The target is a DUF3168 domain-containing protein from Alphaproteobacteria.

Target sequence: MESALIAELLAAPSVKAKVVKRINWVRRPQGEALPAIVLHVIDRTPDVHHGGASGVVQARVQVDCWAASYAAAKSLARAVETALTARAFSRGAVRFDVILSIAERDDSFEEAGKPVFRTSLDLMVHHAAAS

Starting binder sequence: NNHREDSRERRKVLRKQLKKEYPKVEKEYKEVEEEIKKSKPSDEKKQLLDDAKDLYKDLKEMYEKGGDVIDTMDILIGVMNRIAELRQ

This is the structural model for those sequences.
Amino acid sequence: MESALIAELLAAPSVKAKVVKRINWVRRPQGEALPAIVLHVIDRTPDVHHGGASGVVQARVQVDCWAASYAAAKSLARAVETALTARAFSRGAVRFDVILSIAERDDSFEEAGKPVFRTSLDLMVHHAAAS
Amino acid sequence: NNHREDSRERRKVLRKQLKKEYPKVEKEYKEVEEEIKKSKPSDEKKQLLDDAKDLYKDLKEMYEKGGDVIDTMDILIGVMNRIAELRQ
């Protein structure tokens, strides 16, 4: 799942034009330029009620869209949504049945005396092994 | 249909703008690449140059093959932004 999500985001010109290759799981590398994307798996729900036979996994993924301005963070978040949501697709060994945007939050921070902005998307990711 | 005519007209404008801007961005990219290579760039500047090179490769390919004009303009703007970062 994880590498497939990065690959799909990098295949979207509107995302790549902004972040190039600056997409990472868990941590933003120290000194990495903006804008950038950081992803986190918040929760993963296997199908335990049926003994795991379905192979379908529901993952809640937080996508942090970091930028030097509020408008750039929002613009990056819109590009991520367009690239991932409301469609079915396969990438490598992963089938994505649907990705839904279920929440959005805005925050600001200060780094080296300058404001930094983050728009966080909560995505519900329905995925399985590709047939 | 007004929506189709508006979209077609916008794409004509963007294609004309792309033909005007692409040679300028090509020249500026080659200049900044040489400037950074002659300097003693920090690790951050080296990474920014690698990012600019990646986007410029995409831009050149899309422009030469006649890729989607909206996508090509997005990448062109991305290259311009990377050039500006490198010259700070």

All structures here are modeled, so read every effect on binding as a prediction rather than a measurement.

The first mutant is D54E+Y63K+I75A. In the binder, D54 on helix 2 forms salt bridges with target K16 and K21 and rests on V20, I75 on helix 3 covers target P13 and A17, and Y63 has no regular contact. What happens to predicted binding is that it goes down. The binder shifts: E54 keeps only V20, L55 leaves target A17, and A75 adds target K16 as helix 3 picks up other contacts. The lost salt bridges may be the cost, so the start remains the running best.

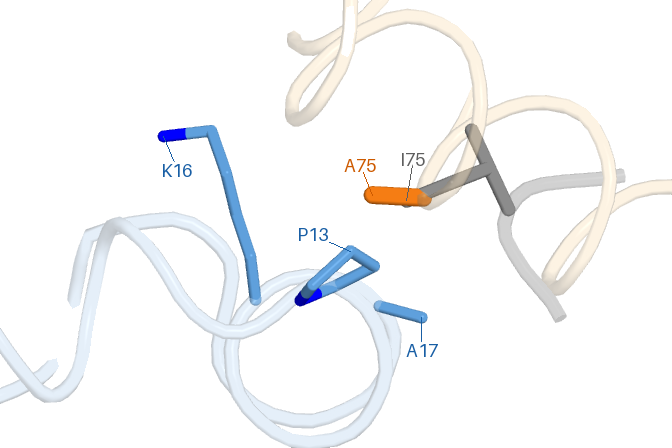
I75A beside target P13, K16 and A17, with the old side chain gray, the new one orange and target residues blue. In every panel, a dashed line is a polar contact in that particular model; the text counts only contacts that most of the models share.

Next is E44K+L48A+L55M, all on helix 2. Only L55 has steady contacts, nestling against target K16, A17 and V20. Swapped into the running best, these changes are predicted to impair binding severely. No reliable docking emerges. Methionine may fit that patch less well than leucine, though losing L48 could also loosen the binder's fold.

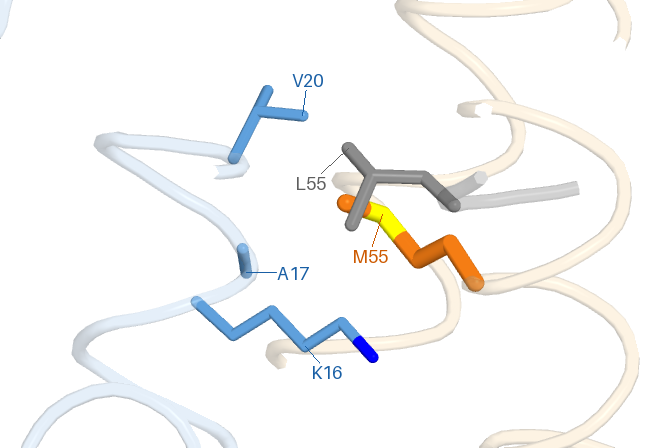
L55M with target K16, A17 and V20.

E26K+D54E pairs a helix 1 position away from the interface with the aspartate that bridges target K16 and K21. This binder is expected to stick better than the running best, and both changes carry forward. E54 keeps the salt bridges and V20 while also lying against both lysines. Its extra methylene plausibly adds packing without giving up charge, though E26K may contribute. Evidently D54E does not always spell a loss.

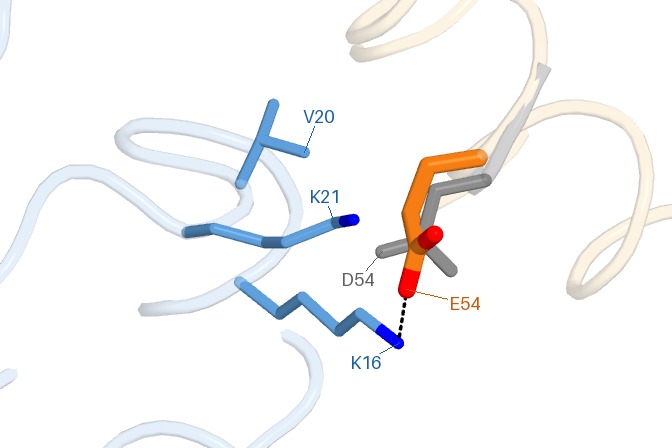
D54E with target K16, V20 and K21.

R10E+V13R+Y22F alters helix 1 residues that make no lasting contact with the target. Honestly, this mutant looks like a step backward in the predictions. The new residues stay off the target too, so contacts don't explain it.

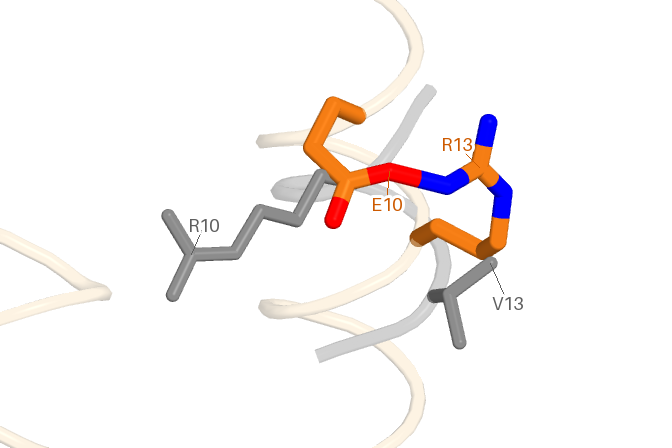
R10E and V13R, with no target residue near enough to draw.

D43P+I77Q+N81E changes a residue on helix 2 and two on helix 3, none in steady contact. Once this variant is adopted, the binder is predicted to bind more tightly, so it becomes the running best. The new residues don't engage the target, but binder R82, already hydrogen-bonded to the backbone of target A17, now reaches that of K18 too. An indirect adjustment of helix 3 could be responsible.

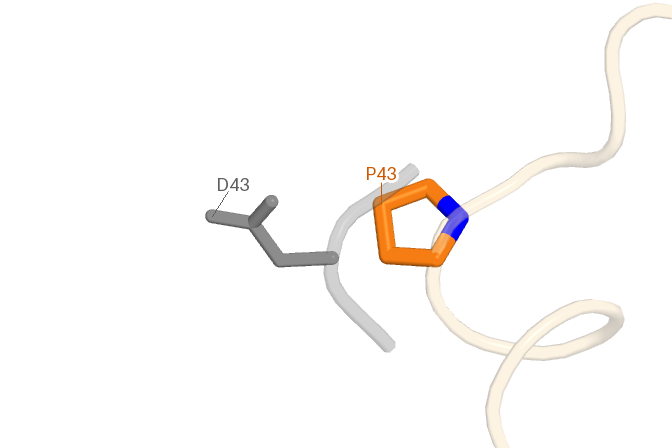
D43P, with no target residue close enough to show.

In Q47D+L55M+D71F, the original Q47 grazes target R22 and A33, L55 sits on K16, A17 and V20, and D71 on helix 3 leans on P13. With these changes installed, the model expects a far inferior binder. It finds no convincing complex. L55M is a repeat suspect, although the bulk of F71 could matter too.

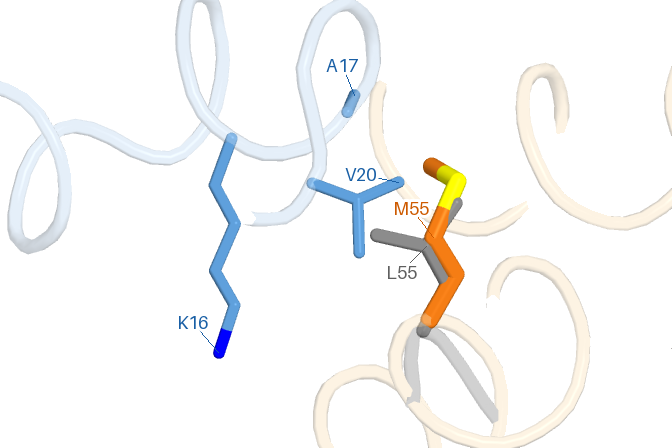
L55M, laid onto the earlier design's pose, with target K16, A17 and V20.

D71I+R82Y replaces the aspartate on target P13 and the arginine that bonds to the A17 and K18 backbone, close to the likewise positive target R22. Predicted binding drops sharply, and the placement becomes uncertain. Tyrosine would remove the charge repulsion, but probably cannot reproduce arginine's hydrogen bonds.

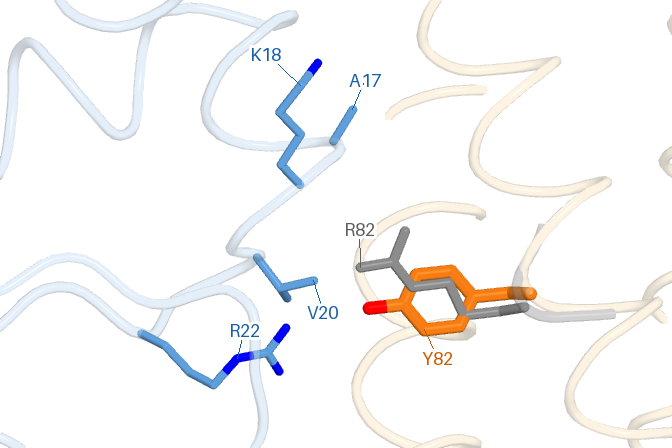
R82Y, overlaid on the earlier design's pose, with target A17, K18, V20 and R22.

D51F+L55M takes on helix 2 neighbors: D51 touches target V20 and forms a salt bridge with R22, while L55 covers K16, A17 and V20. In the running best, the pair badly impairs modeled binding. There is no dependable pose to inspect, but phenylalanine cannot pair with an arginine's charge as aspartate does, and L55M again accompanies a large loss.

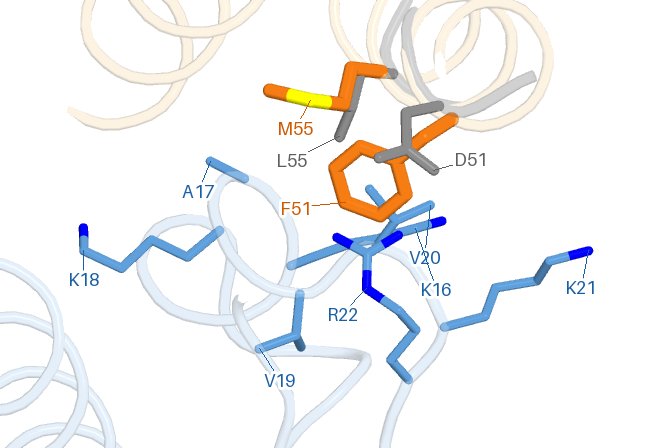
D51F and L55M, placed on the earlier design's pose, along target K16 through R22.

D51L+R82K swaps the partner of target R22 and the hydrogen-bond donor to the A17 and K18 backbone. The binder bearing both is predicted to stick far worse than the running best, with no settled docking. Leucine removes the negative charge, and lysine lacks arginine's broad guanidinium group, so either change could be responsible.

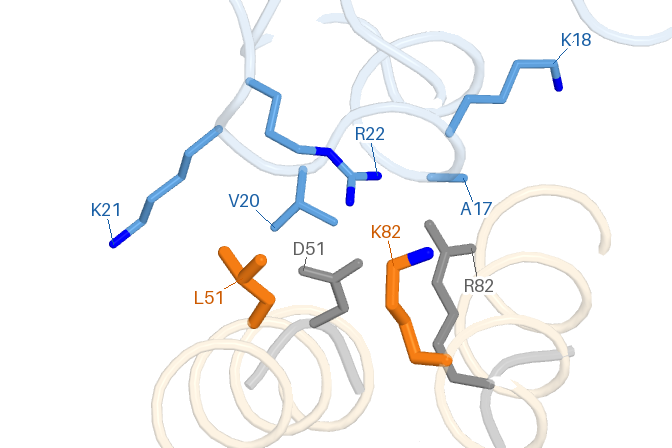
R82K and D51L with target A17, K18, V20, K21 and R22.

For E54Y+L55F+D74E, the old E54 lies on target K16, V20 and K21, pairing with the charge of K16. L55 fills the adjacent patch, and D74 on helix 3 touches target S14. This mutant looks like a big step backward computationally. The model cannot place it with confidence, perhaps because adjacent aromatic rings crowd the site while giving up a salt bridge.

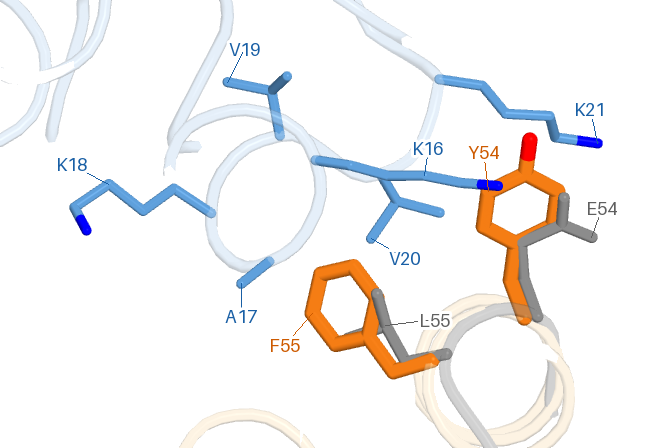
E54Y and L55F, superimposed on the earlier design's pose, along target K16 through K21.

E54W+I75V+R82L changes the glutamate by the target lysines, the isoleucine on P13 and A17, and the arginine on the A17 and K18 backbone. The variant is predicted to bind much more loosely, without a trustworthy pose. Removing a salt bridge and the hydrogen bonds together is a likely cause, and the smaller valine may cover less surface.

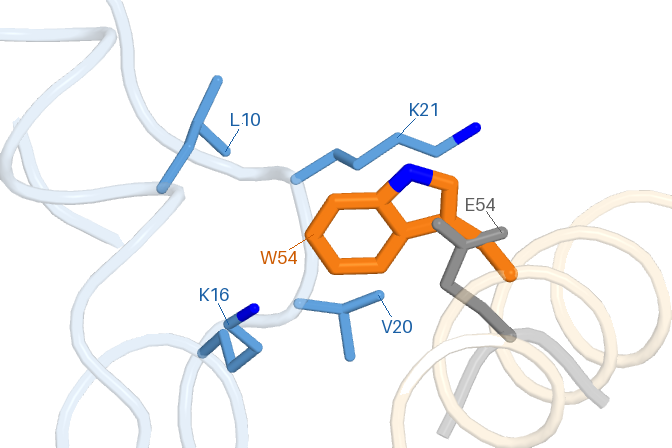
E54W with target L10, K16, V20 and K21.

L55V+G78V involves the leucine on target K16, A17 and V20 and a helix 3 glycine that only brushes A17. With both installed, expect a much poorer binder, as no firm complex is modeled. Valine may be too short at 55 and too big at 78, where glycine presumably lets the helix approach closely.

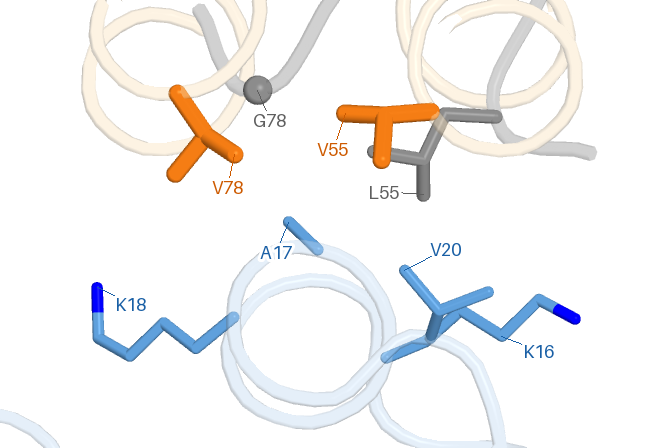
L55V and G78V with target K16, A17, K18 and V20.

In E33K+D71G+I75M, E33 on helix 1 is off the interface, D71 touches target P13, and I75 covers P13 and A17. Predicted binding goes up, and all three changes join the running best. M75 reaches target K16 as well, while G71 only skims P13. Binder M62 and D74 now meet P13 and Q47 meets A33, although D58 loses its packing against K16. A flexible methionine and the room freed at 71 may allow a snugger fit, but neither is tested alone.

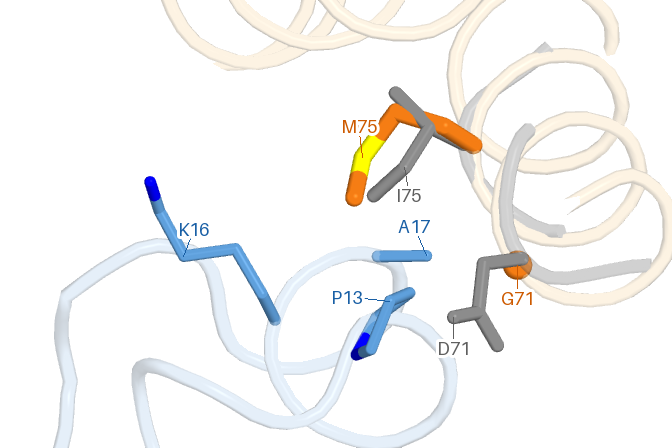
I75M and D71G with target P13, K16 and A17.

D68E+R82F changes a loop aspartate that grazes target P13, plus the arginine bonded to the A17 and K18 backbone. Swapped in, the pair is predicted to impair binding greatly. F82 rests on target V20 but cannot make the hydrogen bonds, E68 has no stable contact, and Q47 leaves target A33. Since D68 hardly touched anything, losing the arginine is the likelier cause.

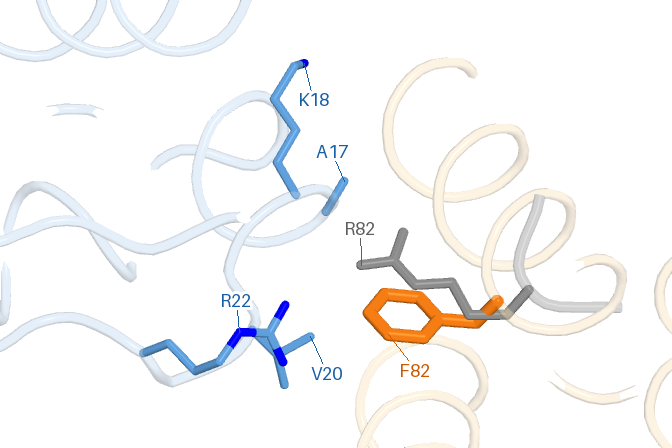
R82F with target A17, K18, V20 and R22.

G78L+R82H replaces the glycine next to target A17 and that same backbone-bonding arginine. This binder should stick far worse than the running best, according to a model that finds no clear docking. Leucine could prop the helix away from the target, and histidine probably lacks arginine's reach.

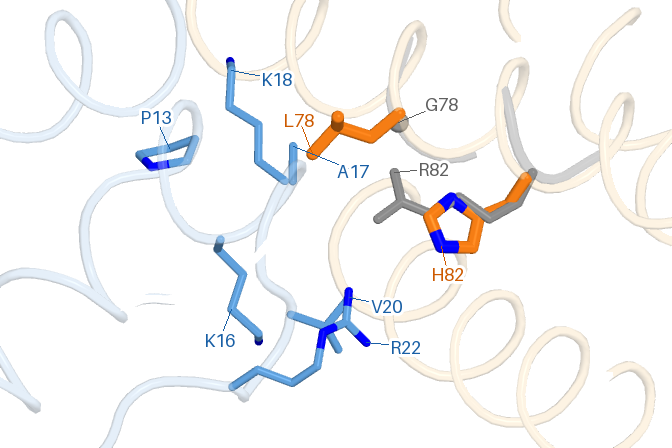
G78L and R82H, set onto the earlier design's pose, with target P13, K16, A17, K18, V20 and R22.

L55F+M75F changes the residues that share target K16 and A17, with L55 also on V20 and M75 on P13. Honestly, the prediction is a major step backward. No credible pose results, suggesting that this closely packed spot cannot take both rigid rings.

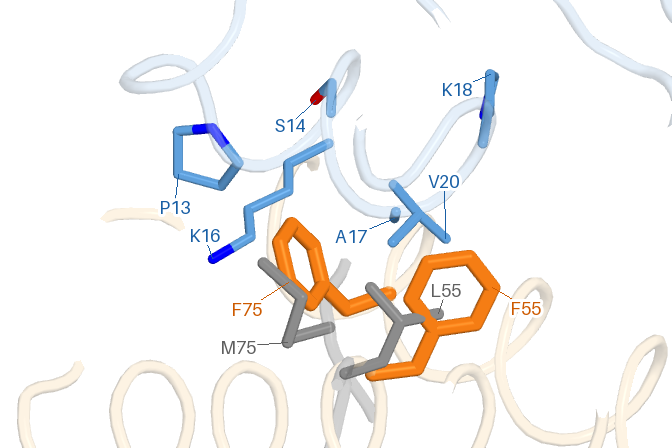
L55F and M75F with target P13, S14, K16, A17, K18 and V20.

D51M+E54V replaces the acids flanking target V20, which pair with R22 and with K16 and K21, respectively. With this variant, the binder is predicted to bind far more loosely. M51 touches target V20 and R22, and V54 touches V20 and K21, but their salt bridges are gone. Binder D50 picks up target K21, while Q47 loses A33 and R82 loses the K18 backbone. Hydrophobic contact apparently does not make up for charge pairing here.

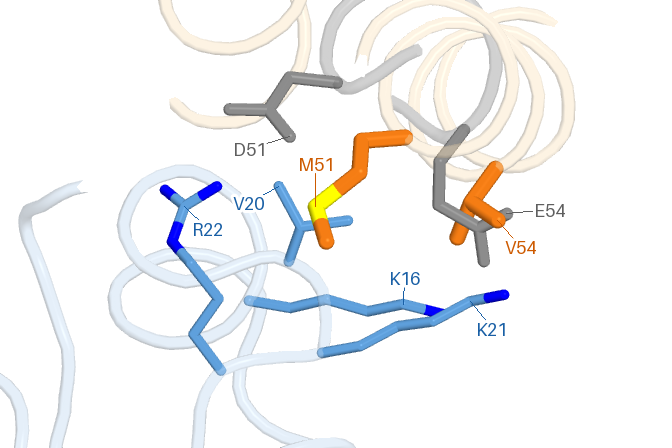
E54V and D51M with target K16, V20, K21 and R22.

The best design overall carries E26K+E33K+D43P+D54E+D71G+I75M+I77Q+N81E. It is predicted to bind far better than the start, with a confidently modeled interface.

Final binder sequence: NNHREDSRERRKVLRKQLKKEYPKVKKEYKEVKEEIKKSKPSPEKKQLLDDAKELYKDLKEMYEKGGDVIGTMDMLQGVMERIAELRQ

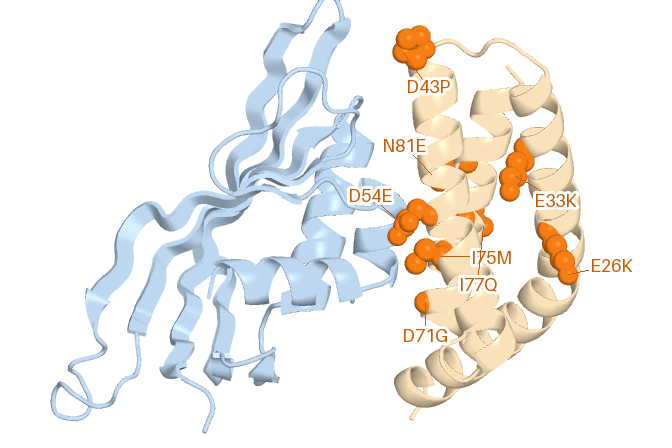
The final complex, with the target pale blue, the binder pale orange and side chains that differ from the start as orange spheres.

The predictions favor a binder whose helices 2 and 3 hold the target's P13 to R22 stretch, with a hydrophobic center and a charged rim. The center wants leucine at binder 55, on target K16, A17 and V20, and does best with methionine at 75, on P13, K16 and A17. The rim wants acids: D51 for target R22, E54 for K16 and K21, and D58 for K16. Arginine at 82 is favored for its hydrogen bonds to the target's A17 and K18 backbone, despite the nearby R22. Binder M62 and D74 add packing around target P13, and Q47 reaches A33.

Avoid trading the acids at 51 and 54 for hydrophobic residues, replacing L55 or R82, or adding bulk at 71 and 78, where the best design has glycines. Every mutant doing so has much weaker predicted binding, though each carries several changes, so the case against any single one remains an inference.